# Nanobody replacements against a response regulator receiver domain

The target is a response regulator receiver domain-containing protein from Hyphomicrobiales.

Target sequence: MWMGNRMRTIAVIDDNPSMLKGLDRLLSAHGFRVQTFTSAELFLENLAACEVDCLLLDIHLGGISGIDLQRRLTSSGTDLPVIFMTAIDNEATRQEAFDAGCVAYLRKPFLANLLIDAINKVP

Starting nanobody, numbered sequentially along the chain: QVQLAESGGGLVQPGGSLRLSCSASGGLSGVYRTGWYRQAPGKQRELVASIVAIGFPLTNYADSVKGRFTISRDNVEKRVYLEMNNLKPEDTAVYYCNAKGLGREYWGQGTQVTVSS

This is the structural model for those sequences.
Amino acid sequence: MWMGNRMRTIAVIDDNPSMLKGLDRLLSAHGFRVQTFTSAELFLENLAACEVDCLLLDIHLGGISGIDLQRRLTSSGTDLPVIFMTAIDNEATRQEAFDAGCVAYLRKPFLANLLIDAINKVP
Amino acid sequence: QVQLAESGGGLVQPGGSLRLSCSASGGLSGVYRTGWYRQAPGKQRELVASIVAIGFPLTNYADSVKGRFTISRDNVEKRVYLEMNNLKPEDTAVYYCNAKGLGREYWGQGTQVTVSS
Repeated sequence: MWMGNRMRTIAVIDDNPSMLKGLDRLLSAHGFRVQTFTSAELFLENLAACEVDCLLLDIHLGGISGIDLQRRLTSSGTDLPVIFMTAIDNEATRQEAFDAGCVAYLRKPFLANLLIDAINKVP
Repeated sequence: QVQLAESGGGLVQPGGSLRLSCSASGGLSGVYRTGWYRQAPGKQRELVASIVAIGFPLTNYADSVKGRFTISRDNVEKRVYLEMNNLKPEDTAVYYCNAKGLGREYWGQGTQVTVSS
């Protein structure tokens, strides 16, 4: 009988509601509990109430950017693994994501299996 | 439980090339970053190159090796490579493979690279 770890919670932040809906369905089908947010600010308002194991984070958000959100979390002592996703990819963004300490960096559009593989790098 | 083993070091003339290889046993599960460090006699260990383990291969290089060294990975064979070109005497060092996970860091035993005429 399976005796695995507790169900992991993935927080997803993207300002596109259709993207959030698709990711919610995908991740739920793979056995994850999913919490979705349309902004970094909304995530921050709910952070204390959430047990989040991994953050799937769009870099380019309308308010606080994804990279700035990761920097804030790190500065506050929140040790939350971050996987970035982005439709706008350039050398400066790549360097910022690397320096912020991301687990992975996914260029949109990405294959579902690449996302699942990246999440499975998080214990 | 990750074990790392380096190979490919040796003696080479200035201007020459070497390719280092690092194999991982026990898999790379939970490892987010891999890379190469080096330590010359009497100096502190320094980063040479680093690569993100999955997704787009984000890389970072020490300024002293940019344009001459290339890090790459093979996730199927669970290997990390350092291709070293235009080697200089100051590249002489023991080179260590490194893997970083959440809360854990793994090191190989090191391989000697000596650049000398």

The structures here are computed, so every effect on binding is a prediction rather than a measurement.

## CDR2 and the target strand around Tyr105

The first variant, F56D in CDR2, is predicted to diminish binding sharply. In the starting design, the binder's Phe56 lies against target Arg94, Tyr105 and Arg107, and its backbone hydrogen-bonds to that of Tyr105. Aspartate might seem a good partner for the arginines, but the variant has no reliable binding pose. Charge apparently cannot substitute for the ring's broad surface.

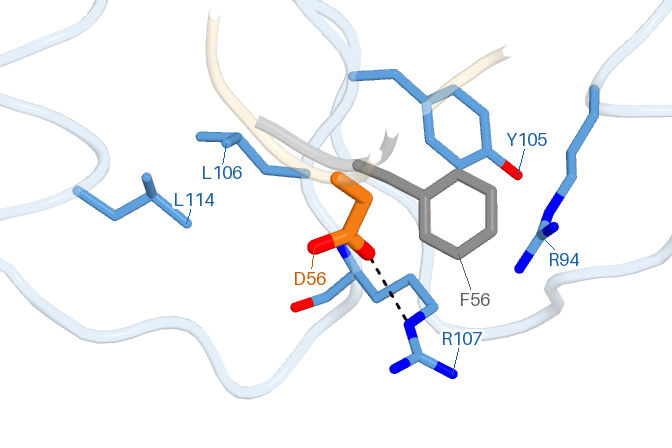
F56D beside target Arg94, Tyr105 and Arg107, with the old side chain gray, the new one orange and target residues blue. In every panel, a dashed line is a polar contact in that particular model; the text counts only contacts that most of the models share.

With T59G, also in CDR2, predicted affinity is much lower than for the starting design. Binder Thr59 only grazes target Gln95 and Phe98, so lost contacts hardly explain why the pose becomes uncertain. The branched threonine may help hold the local backbone in shape.

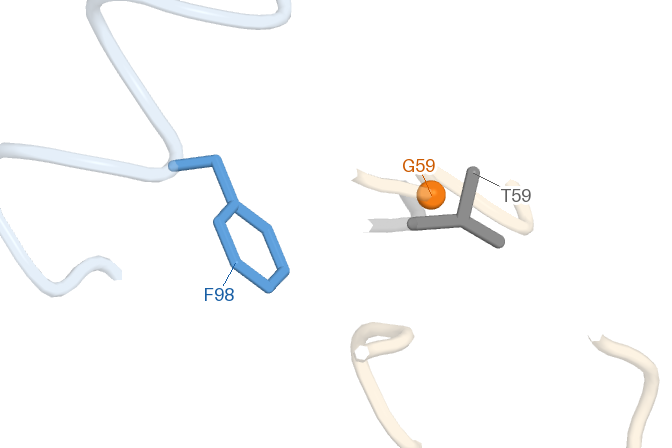
T59G near target Phe98.

G55L makes the nanobody far less likely to bind, by the model. Its Gly55 brushes target Tyr105, Leu106 and Leu114, and with leucine no convincing complex emerges. The loop probably needs either glycine's small size or its unusual backbone angles.

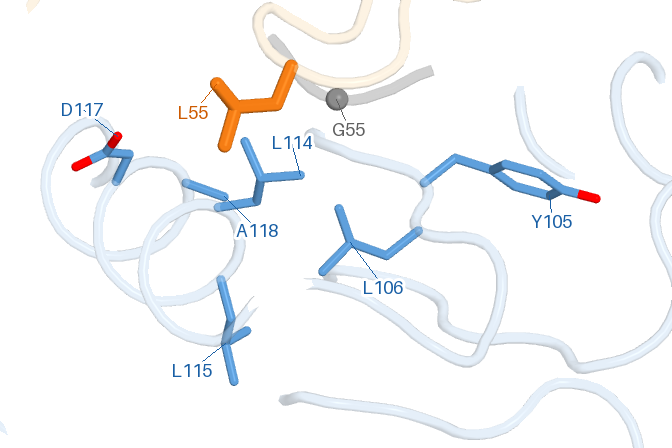
G55L with target Tyr105, Leu106 and Leu114.

## The loops facing target Lys121, Asp79 and Phe98

Together, I54L in CDR2 and G103R in CDR3 are predicted to boost binding, and both carry forward in the new running best. Binder Ile54 rests against target Asp117, Ala118 and Lys121, whereas Leu54 keeps only Lys121. Binder Gly103 has no lasting contact, but Arg103 forms a salt bridge with Asp79 in a target loop. That charge pair is a plausible source of the gain, although neither replacement is tested alone.

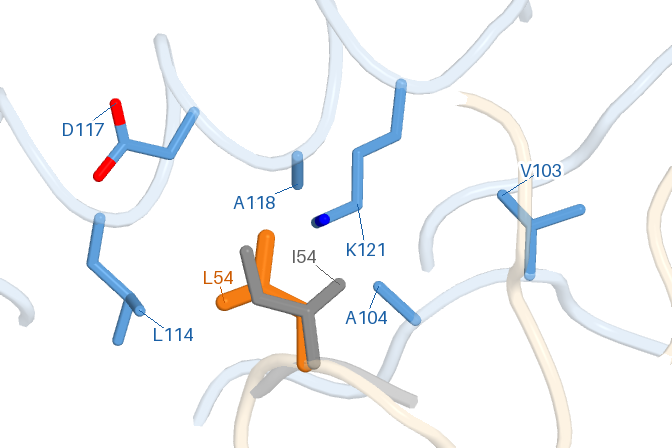
I54L among target Asp117, Ala118 and Lys121.

Pairing L28Q with R33Y in CDR1 gives lower predicted affinity than the running best. Position 28 makes no consistent contact either way. Binder Arg33 hydrogen-bonds to the backbone of target Phe98 and Cys102 and leans on Phe98 and Gly101, while tyrosine merely skims Phe98. Binder Ser50 also loses its contact with Phe98. A new backbone hydrogen bond from binder Gly30 to target Lys121 apparently does not compensate.

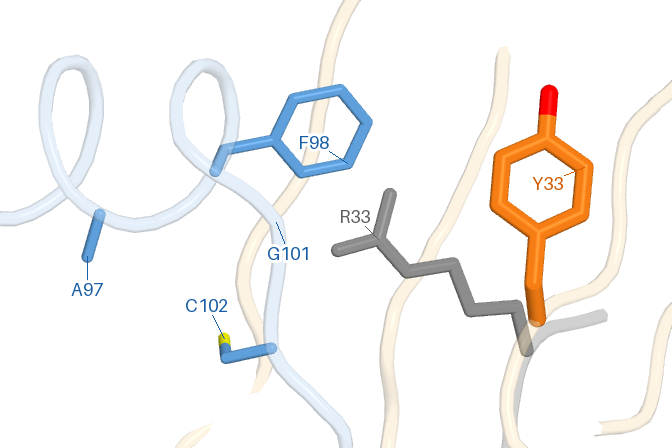
R33Y beside target Phe98, Gly101 and Cys102.

The variant with S50A and F56Y in CDR2 is less likely to bind, by the model. Ala50 still touches target Phe98, and Tyr56 keeps the phenylalanine's contacts. Elsewhere, binder Arg33 loses its hydrogen bond to target Cys102, but the contacts do not show which replacement is responsible.

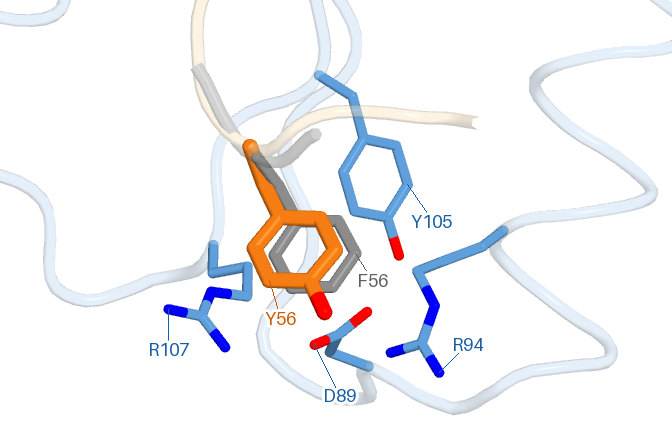
F56Y with target Arg94, Tyr105 and Arg107.

R33I plus V52P is predicted to diminish binding greatly. Binder Arg33 and Val52 both press against target Phe98, and without them the nanobody cannot be placed with confidence. Isoleucine lacks arginine's side-chain hydrogen-bond donors, and proline may distort CDR2. Either could account for the loss.

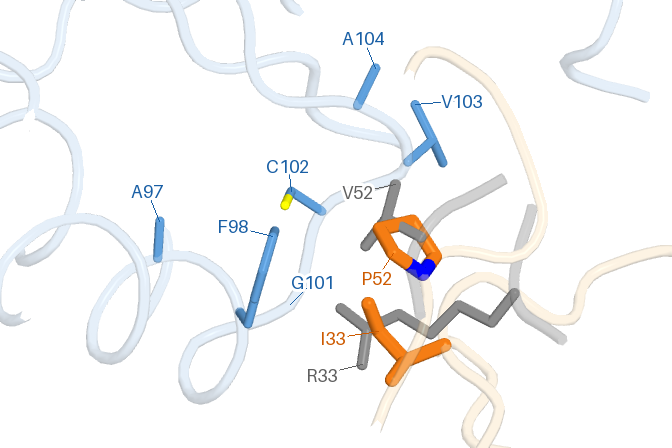
R33I and V52P around target Phe98 and Cys102.

## CDR2 beside target Arg94, and CDR3 beside target Pro81

For L58W, predicted affinity is far lower. Binder Leu58 fits between Arg94 and Phe98 on a target helix and Tyr105 on the neighboring strand. Tryptophan is also hydrophobic but yields no dependable pose, suggesting that shape matters in this space.

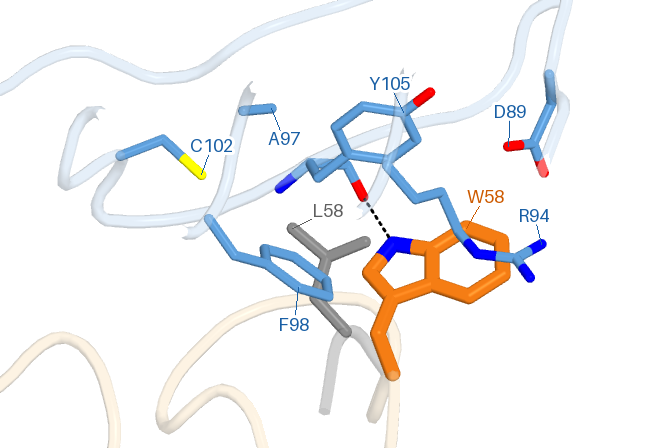
L58W among target Arg94, Phe98 and Tyr105.

T59D leaves the nanobody much less likely to bind, by the model. Threonine and aspartate both just graze target Phe98, though binder Ser50 loses its packing there. The contacts explain little of so large an effect. As with glycine, losing threonine's support for the local structure is a possibility.

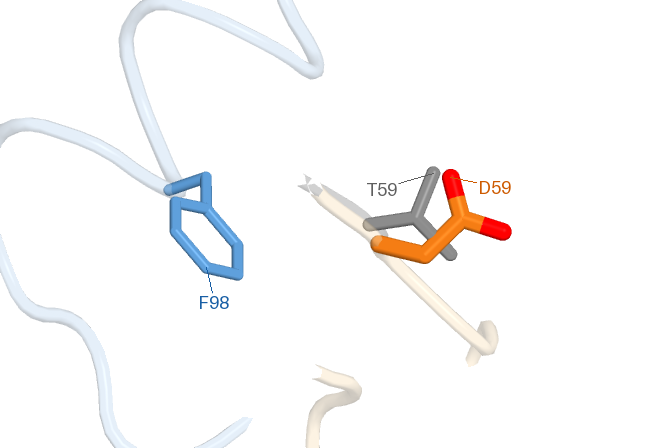
T59D next to target Phe98.

F56W is predicted to diminish binding severely. Where phenylalanine nestles against target Arg94, Tyr105 and Arg107, tryptophan gives no trustworthy complex. Being aromatic seems insufficient, perhaps because the fused ring is too large.

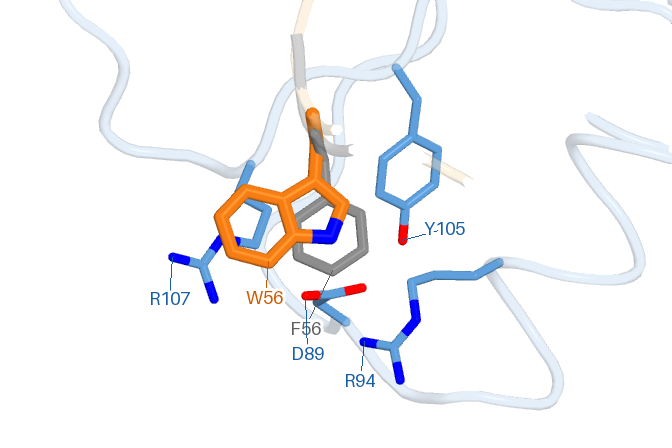
F56W against target Arg94, Tyr105 and Arg107.

Combining F56K with the CDR3 replacement L102F makes predicted affinity much lower. The pose is too uncertain to say what becomes of binder Leu102's contact with target Pro81. Lysine at 56 would remove the ring and bring positive charge near target Arg94 and Arg107, a likely problem that this pair cannot isolate.

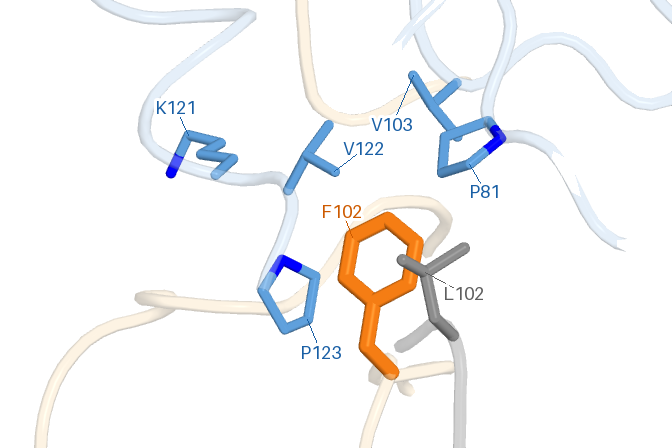
L102F near target Pro81 and Val122, with the variant laid onto the earlier design's pose.

F56Y alone leaves predicted affinity about the same, and the running best keeps Phe56. Tyrosine preserves the packing against target Arg94, Tyr105 and Arg107, along with the backbone bond to Tyr105, so a six-membered aromatic ring seems to be what fits. The earlier loss with S50A and F56Y therefore points to S50A, alone or in combination.

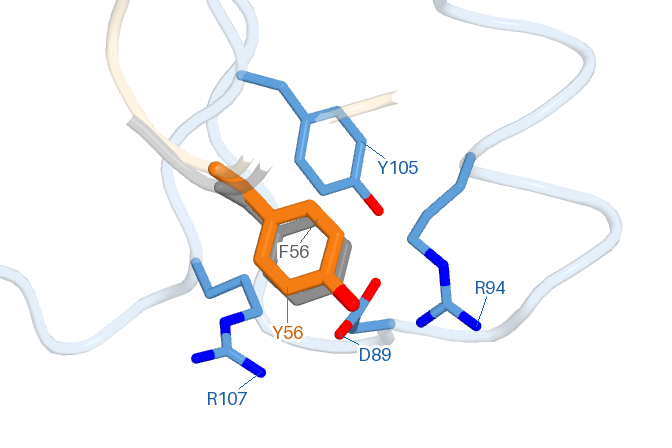
F56Y near target Asp89, Arg94, Tyr105 and Arg107.

On its own, L102F is predicted to diminish binding. Phenylalanine keeps leucine's contact with target Pro81 and also reaches Val103, Val122 and Pro123, while binder Arg33 loses its bond to target Cys102. The larger side chain may shift the nanobody, so touching more surface need not help. The loss is milder than when F56K accompanies it, which implicates that lysine.

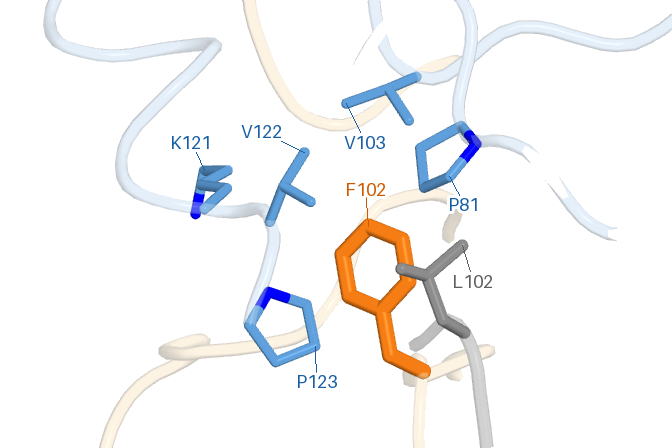
L102F with target Pro81, Val103, Val122 and Pro123.

A variant carrying L58K and L102V is far less likely to bind, by the model, and has no well-defined pose. Lysine would put a charge where binder Leu58 meets target Arg94, Phe98 and Tyr105, and the shorter valine might fall short of target Pro81. Their effects cannot be separated.

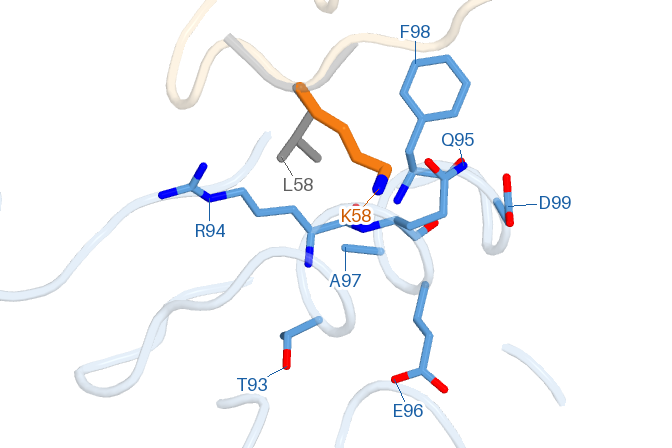
L58K near target Arg94 and Phe98, with the variant overlaid on the earlier design's pose.

## The CDR2 tip and the edge near target Asp79

L54G is predicted to boost binding strongly and carries forward in the new running best. Binder Leu54's contact with target Lys121 gives way to a backbone-to-backbone hydrogen bond between Gly54 and target Tyr105. Removing the side chain probably lets the loop settle against the strand. Binder Val52 also gains contact with target Cys102. Binder Arg33 loses its bond to Cys102 here too, so that bond seems dispensable and is a doubtful explanation for earlier losses.

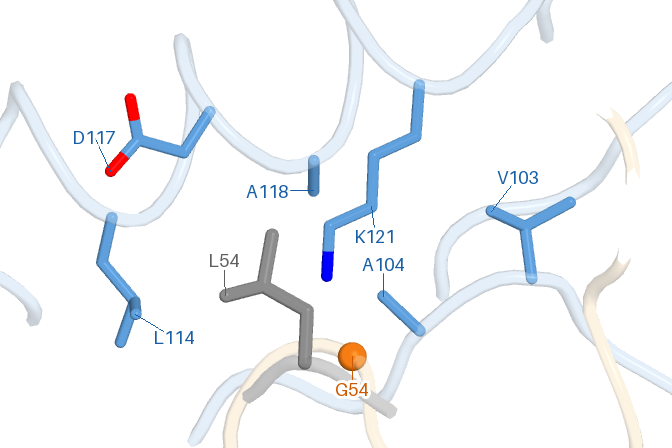
L54G near target Val103, Ala104 and Lys121.

With F56K and R103G together, predicted affinity is much lower than for the new running best. The pair removes both the ring lying against target Tyr105 and the salt bridge to target Asp79, and no credible pose remains. Both losses may contribute.

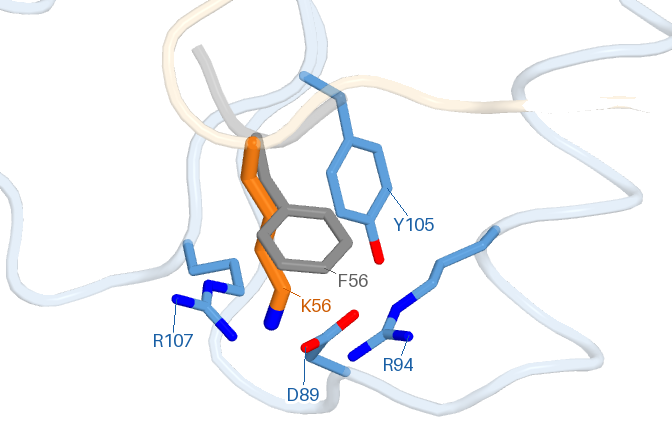
F56K beside target Arg94, Tyr105 and Arg107, with the variant placed on the earlier design's pose.

L102N with R103I is predicted to diminish binding markedly. In the running best, binder Leu102 rests on target Asp79 and Pro81, while binder Arg103 pairs with Asp79. Making the first polar and the second uncharged leaves the pose unresolved, which suggests that this end of the interface matters even with CDR2 intact.

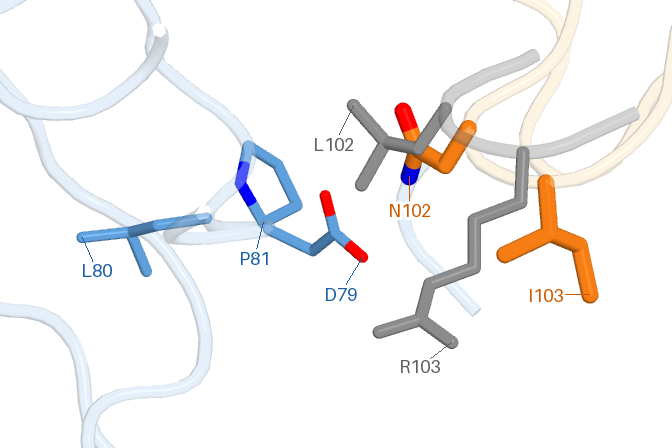
L102N and R103I near target Asp79, Leu80 and Pro81, with the variant laid onto the earlier design's pose.

## The whole interface

The overall best design differs from the start by I54G, reached through leucine, and G103R. Its predicted affinity is much higher than the starting design's, and its interface is modeled with confidence.

Final sequence: QVQLAESGGGLVQPGGSLRLSCSASGGLSGVYRTGWYRQAPGKQRELVASIVAGGFPLTNYADSVKGRFTISRDNVEKRVYLEMNNLKPEDTAVYYCNAKGLRREYWGQGTQVTVSS

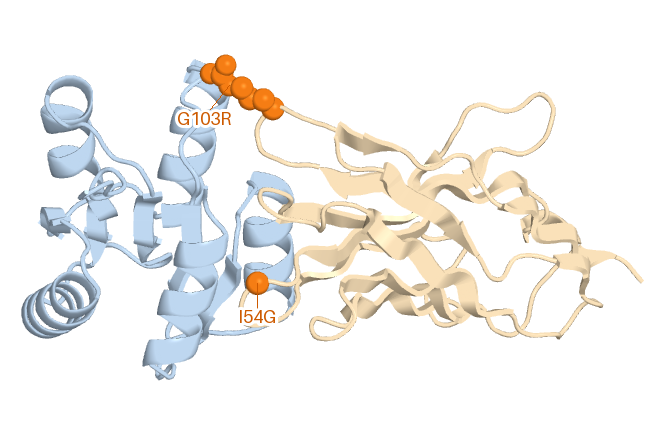
The final complex, with the target pale blue, the binder pale orange and the side chains that differ from the start as orange spheres.

The predictions favor a binder that pairs its CDR2 backbone with target Tyr105 and surrounds target Phe98. Along the strand, that means glycines at binder positions 54 and 55, phenylalanine or tyrosine at 56, and leucine at 58. Around Phe98, keep binder Arg33 for its hydrogen bond to the target backbone, the compact Ser50, Val52 and Asn60 for packing, and Thr59 as a probable structural support. Binder Tyr32 covers target Val103, while CDR3 does best with leucine at 102 against target Pro81 and arginine at 103 against target Asp79.

The predictions disfavor charge or tryptophan at 56, extra bulk at 55, 58 or 102, and glycine or aspartate at 59. On this surface, a close backbone fit appears to be worth more than larger side chains.